Side-chain substitutions in a minibinder for a CRISPR-associated protein

The target is a CRISPR-associated protein from Bacteroidota, or possibly one domain of it.

Target sequence: MLINLSNHPLSQWSERQREAAHAQFGKVRDIPFPAIDPYATEQEIQNLAKEYFTQIEKMHQHERVKAVHLMGEFSFSFALVDLLKKSGFRVVVSTSERNVTVLENGEKQVKFNFVKFRNY

Starting binder sequence: DNTIVSNVDEAWARLDALLIANGISRSDRQRAKQIYVQRFEANGGEATVGEIRENAQVFIDHFREEAQ

Computed backbone of the complex, before any changes:
Amino acid sequence: MLINLSNHPLSQWSERQREAAHAQFGKVRDIPFPAIDPYATEQEIQNLAKEYFTQIEKMHQHERVKAVHLMGEFSFSFALVDLLKKSGFRVVVSTSERNVTVLENGEKQVKFNFVKFRNY
Amino acid sequence: DNTIVSNVDEAWARLDALLIANGISRSDRQRAKQIYVQRFEANGGEATVGEIRENAQVFIDHFREEAQ
């Protein structure tokens, strides 16, 4: 399975992204990305990352985790990616291509289209 | 500092200089580079100088905590 630990649950993904995830990883499970307190200390961030790491290890014991999709607040994300990679987990981001459309009223619309999953 | 950097190599060079100035080892900087480059490109391929400095501080704090 793929663990989706990001601010975008699977239901908000494009069809292309969902199909790519299911083809490469099988089942996708959402874990809501935690709200990071702007006053949190470095130790509090590391402790929170360890908490999520422990949860992911437990999920892996029940069903093989093929990868963790991780995108969000930088300090927590880095701490957790570092722990996951050290334990041999595959950790990925989504890549996108940026498309700009000029609307009839002259405003610019920016769209991001999913391209692939890429390893951290 | 709202100056925009839109080149990943320049963004990393600025960040790495801060890590070097703070005594972060070559192996730790290589780990940081792998993660930073992927996040920079995933975030639309740009960052302000202020954001680069904040991200450098995140790496510095992490590696110092790890060393204790």

Every structure here is a computed model, and every binding outcome is predicted rather than measured.

1. The first variant carries Gln34Asp in the binder's second helix, a substitution that is expected to hurt binding. A neutral amide becomes a shorter, negatively charged side chain that is less suited to a helix. Neither binder can be placed reliably on the target, so no contact explains the difference. The starting sequence remains the best design so far.

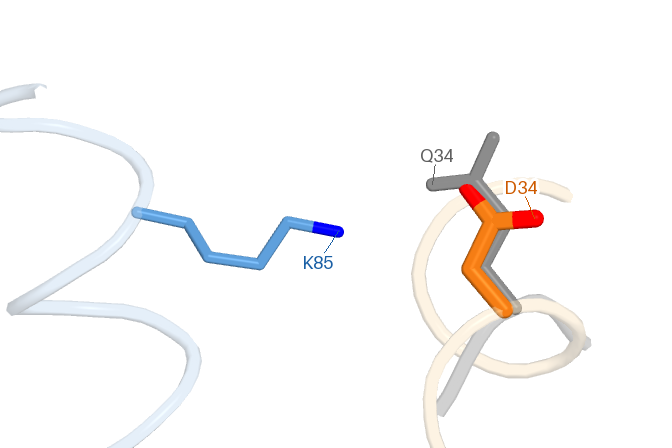
Gln34Asp is shown with target Lys85, with the old side chain in gray, the new one in orange and the target residue in blue. Only one of the repeated predictions is pictured each time, with dashes for its possible hydrogen bonds; the text goes by what most predictions agree on, which may be fewer bonds.

2. Glu46Asp, in a binder loop, is also expected to hurt. The side chain keeps its charge and loses one methylene group, which shortens its reach. With the binding position uncertain before and after, the cause is unclear, and Glu46 stays.

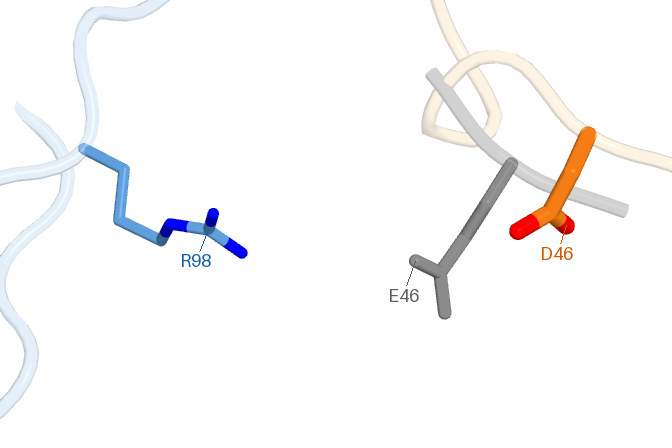
Glu46Asp is shown with target Arg98.

3. This variant combines Gln34Val and Gln38Asp in the second helix with His62Leu in the third, and the expected effect is to hurt binding. Two polar side chains become hydrophobic, while another becomes acidic. The model offers no dependable contacts for judging them separately, and none is carried forward.

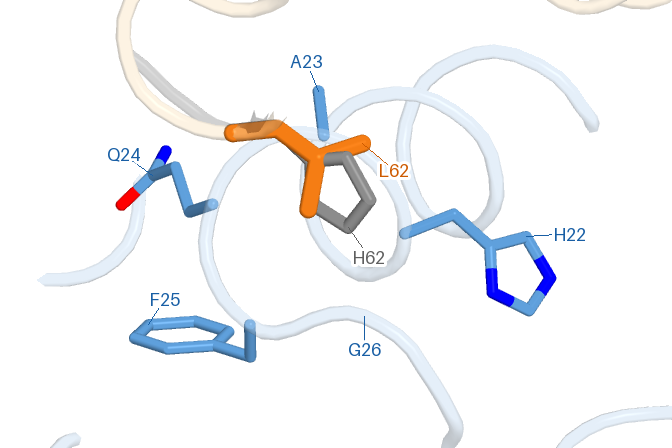
His62Leu is shown with target His22, Gln24 and Phe25, the earlier binder overlaid on the variant's pose.

4. Arg39Thr and Glu41Leu in the second helix, together with Glu65Asn in the third, are expected to hurt. Three charged side chains become neutral, and both threonine and asparagine are relatively poor helix formers. Weaker helices are one possible cause, but there is no settled interface to inspect. The set is dropped.

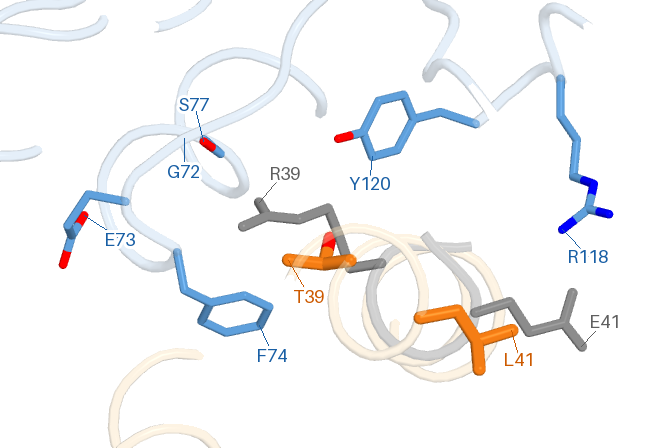
Arg39Thr and Glu41Leu appear with target Glu73, Phe74, Ser77, Arg118 and Tyr120.

5. Arg39Glu reverses a charge in the second helix, and the expectation is that it hurts binding. Both variants that remove this arginine fare worse, which may point to a use for its length or positive charge, although neither has a trustworthy pose that identifies a partner. Arg39 is retained.

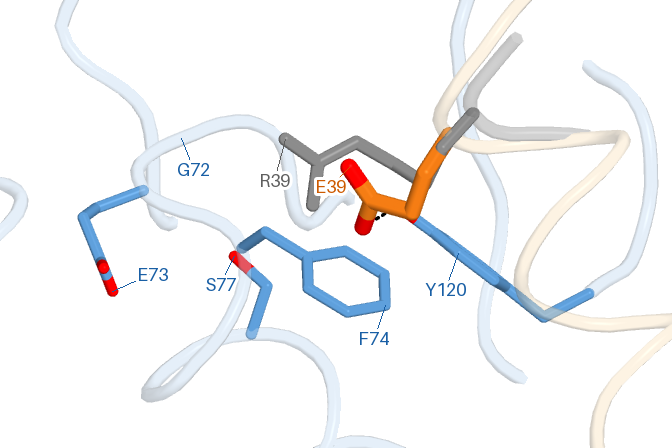
Arg39Glu appears with target Glu73, Phe74, Ser77 and Tyr120.

6. Ile35Lys in the second helix comes with Asp61Val and Glu66Phe in the third. Together they are expected to hurt. A hydrophobic side chain gives way to a positive one, and two acids give way to nonpolar groups. How this binder would sit on the target is unresolved, so all three are set aside with no single culprit.

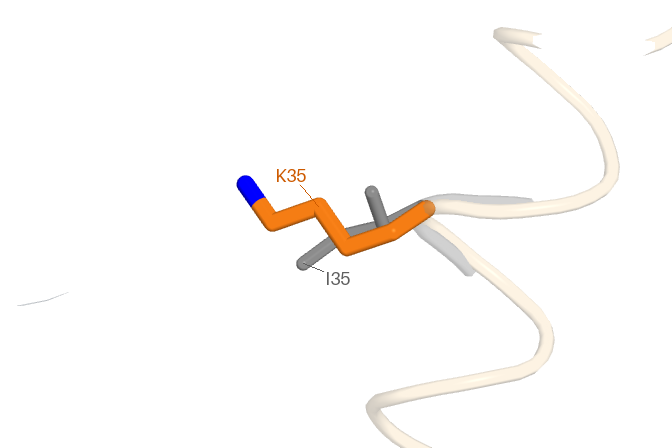
Ile35Lys is shown with the earlier binder overlaid on the variant's pose and no target residue near enough to draw.

7. In the third helix, Asn55Arg is expected to hurt. It replaces a compact neutral amide with a long, positively charged side chain. The modeled contacts are too uncertain to say whether size or charge matters, and Asn55 stays.

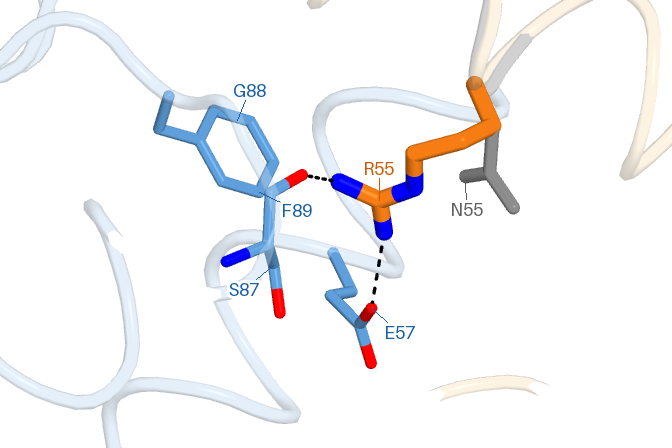
Asn55Arg is shown with target Glu57, Ser87 and Phe89, the earlier binder superimposed on the variant's pose.

8. With Gln34Glu in the second helix, the expected effect is to hurt binding. Glutamate has nearly the shape of glutamine but carries a negative charge. Since aspartate also fares worse here, the charge may be unwelcome, though no reliable complex supports that inference. Gln34 is kept.

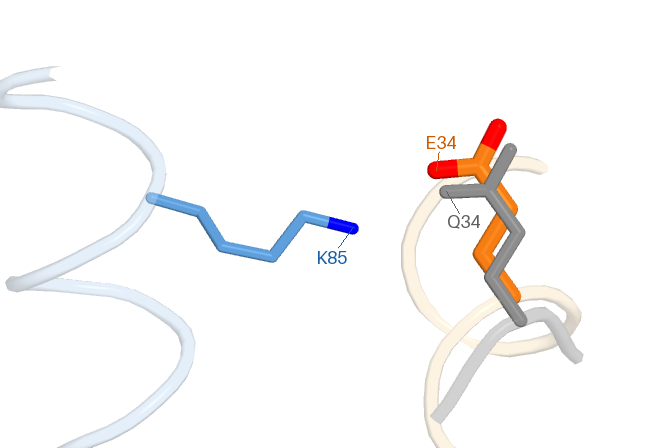
Gln34Glu is shown with target Lys85.

9. Arg31Val and Gln34Tyr in the second helix, joined by Glu66Asp in the third, are expected to hurt. They remove a positive charge, add an aromatic ring and shorten an acid. The variant finds no convincing placement, leaving the result unexplained, and the starting sequence is still the best design so far.

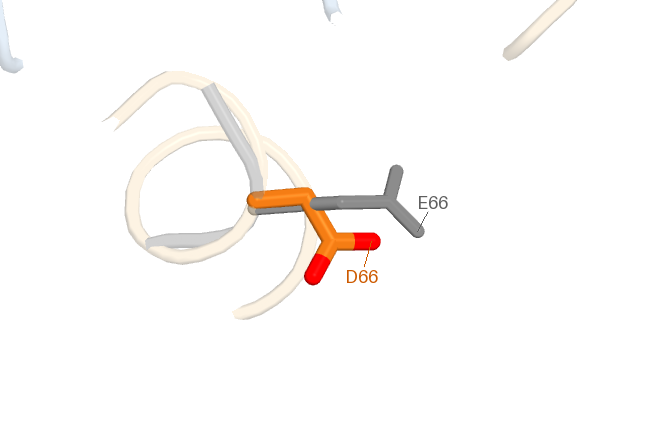
Glu66Asp is shown with the earlier binder superimposed on the variant's pose and no target residue within drawing range.

10. This variant has Ile35Glu and Gln38Phe in the second helix and Val58Ala in the third, a combination expected to hurt. Hydrophobic bulk is lost at positions 35 and 58 and gained at 38. The binding geometry is again too doubtful to assign a cause, and none of the substitutions is kept.

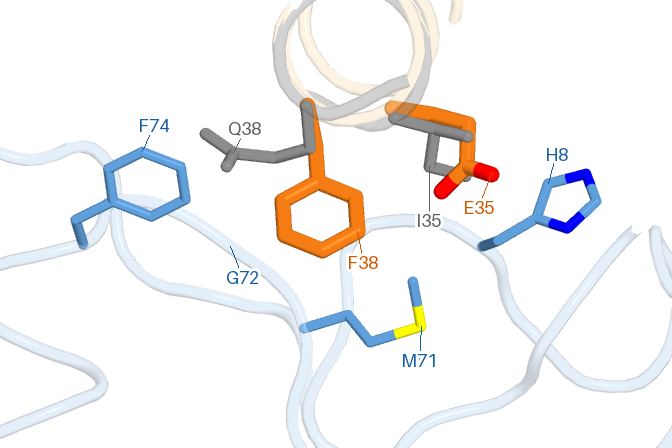
Gln38Phe and Ile35Glu appear with target His8, Met71, Gly72 and Phe74, the earlier binder overlaid on the variant's pose.

11. Ala42Phe, toward the end of the second helix, is expected to hurt. A methyl group becomes a large aromatic side chain, yet the extra nonpolar surface brings no well-defined interface from which to read a reason. Ala42 remains.

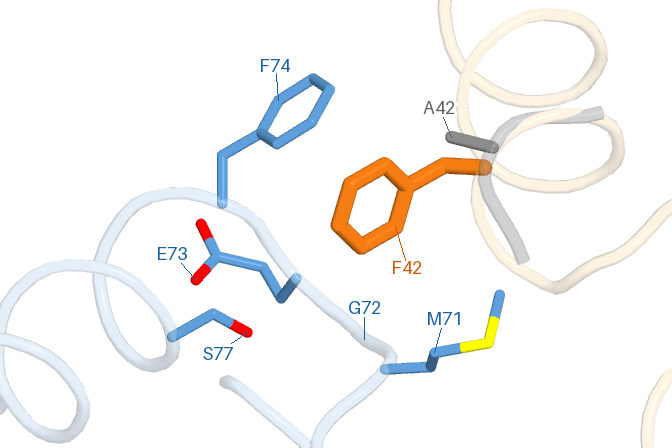
Ala42Phe appears with target Met71, Glu73, Phe74 and Ser77, the earlier binder overlaid on the variant's pose.

12. Gln38Val and Asn43Glu in the second helix, together with Glu65Leu in the third, are expected to help greatly. Where the starting binder has no dependable pose, this one takes a defined position. Binder Val38 rests against target Val93, in a strand, and Tyr120, in a loop. Binder Leu65 lies along Glu42, Gln43 and Gln46 of a target helix, while binder Glu43 makes no consistent contact. Valine plausibly suits its hydrophobic and aromatic neighbors better than glutamine does. Leucine can cover the carbon portions of polar side chains, and it may also relieve repulsion between the former Glu65 and target Glu42. Because the substitutions arrive together, none can take the credit alone. All three are carried forward in the new best design so far.

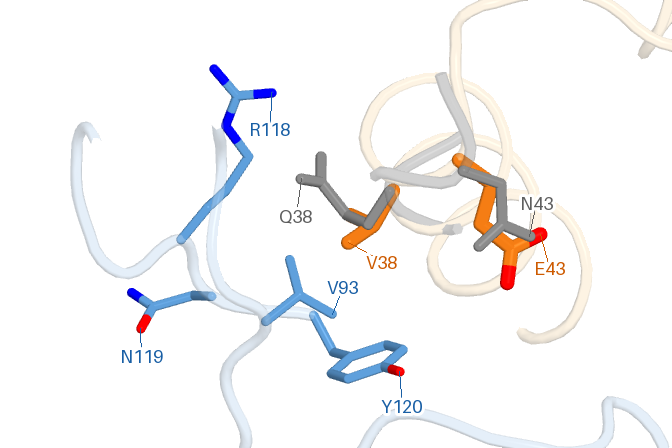
Gln38Val and Asn43Glu are shown with target Val93, Arg118, Asn119 and Tyr120.

13. Added to that design, Ile35Phe in the second helix is expected to help. The isoleucine already touches target Phe78, Val81 and Tyr120. Phenylalanine keeps those partners and also reaches Phe74 and Ser77, suggesting that its broad ring fills this largely aromatic patch more completely. Elsewhere, binder Arg31 gains contact with target Lys86 and binder Arg39 with target Met71, while binder Ala42 loses its close fit against target Val93. This variant becomes the best design so far.

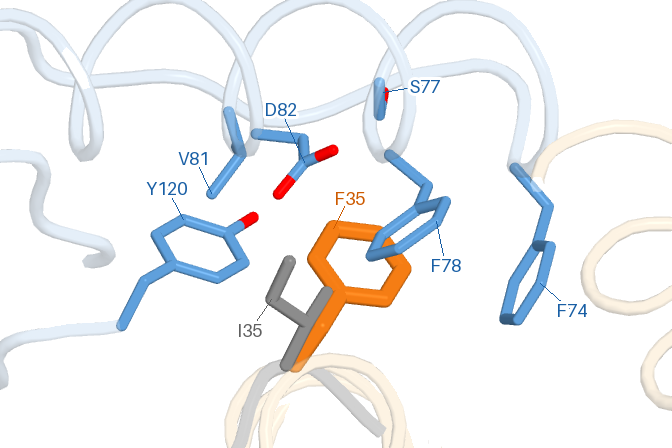
Ile35Phe is shown with target Phe74, Ser77, Phe78, Val81, Asp82 and Tyr120.

14. From Ala42Leu in the second helix, little change in binding is expected. Alanine only grazes target Met71 and Val93, whereas leucine settles against both. At the same time, binder Arg39 loses its contact with Met71, so the gain and the loss may cancel. The best design so far keeps its alanine.

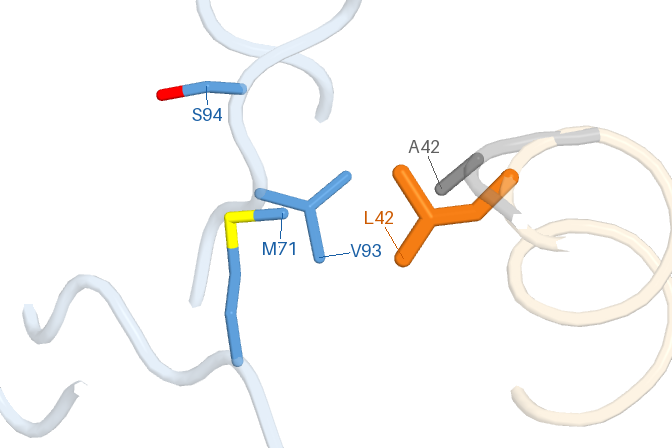
Ala42Leu is shown with target Met71, Val93 and Ser94.

15. Phe35Glu and Ala42Leu in the second helix, with Asp61Glu in the third, are expected to hurt severely. Beforehand, binder Phe35 sits in the target's aromatic patch, Ala42 brushes target Met71 and Val93, and Asp61 lies against the similarly charged target Glu42. Afterward, the binder has no reliable pose. Ala42Leu alone is roughly neutral, and Asp61Glu preserves charge, so the likeliest cause is the carboxylate at position 35, which would be costly to bury among nonpolar groups. The variant does not isolate that effect, and it is discarded.

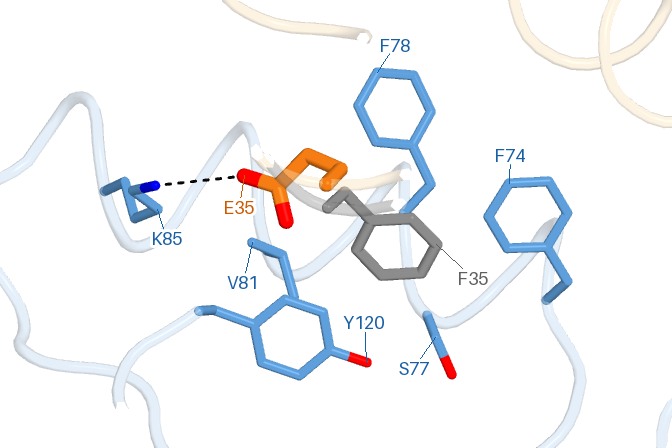
Phe35Glu is shown with target Phe74, Ser77, Phe78, Val81, Lys85 and Tyr120.

16. Arg31Asp in the second helix accompanies Phe59Tyr and Phe63Val in the third, and the expectation is that they hurt binding greatly. In the best design so far, Arg31 forms a salt bridge with target Asp82 and touches target Lys86 despite their shared charge. Binder Phe59 meets target Phe74 and Phe78, and binder Phe63 also meets Phe78. The variant can no longer be placed with confidence. Aspartate would turn the attraction to Asp82 into repulsion, tyrosine would bring a hydroxyl into a nonpolar contact, and valine might fall short of Phe78. Any of these could contribute, and none is carried forward.

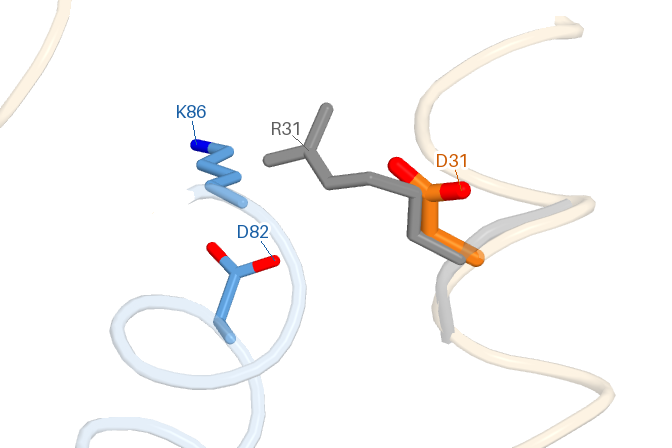
Arg31Asp is shown with target Asp82 and Lys86, the variant overlaid on the earlier design's pose.

The best design overall is variant 13, which carries Ile35Phe, Gln38Val, Asn43Glu and Glu65Leu. It is predicted to bind far better than the starting design, through a confidently modeled interface.

Final binder sequence: DNTIVSNVDEAWARLDALLIANGISRSDRQRAKQFYVVRFEAEGGEATVGEIRENAQVFIDHFRLEAQ

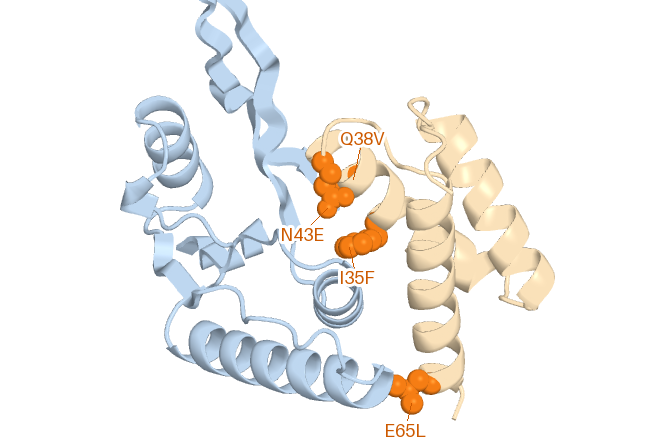
The whole final complex is shown with the target in pale blue, the binder in pale orange and the side chains that differ from the start as orange spheres.

For this target, the predictions favor a binder whose second and third helices cover the patch formed by target Phe74, Phe78, Val81 and Tyr120 with aromatic and aliphatic side chains. The clearest single preference is for phenylalanine over isoleucine at binder position 35. Binder Tyr36, Asn55, Val58, Phe59, His62 and Phe63 complete the packing around the two target phenylalanines. Binder Val38 against target Tyr120 and Leu65 against target Glu42, Gln43 and Gln46 extend the interface. Their support comes as a set with binder Glu43, which touches target Met71 in the final model.

Around this center, the favored design supplies matching polar groups. Binder Arg31, Glu41 and Glu66 form salt bridges with target Asp82, Arg118 and Lys86, respectively. Hydrogen bonds join binder Gln34 to target Lys85, binder His62 to target Asp82, and binder Arg39 to target Ser77 and the backbone of Gly72.

The predictions disfavor acids at binder positions 34 and 39, aspartate at 46, arginine at 55 and phenylalanine at 42, at least in the starting sequence, and leucine at 42 adds no clear benefit to the final one. On the evidence of combined substitutions, they also argue against placing a charge at position 35, and against altering Arg31 together with the aromatic pair at 59 and 63.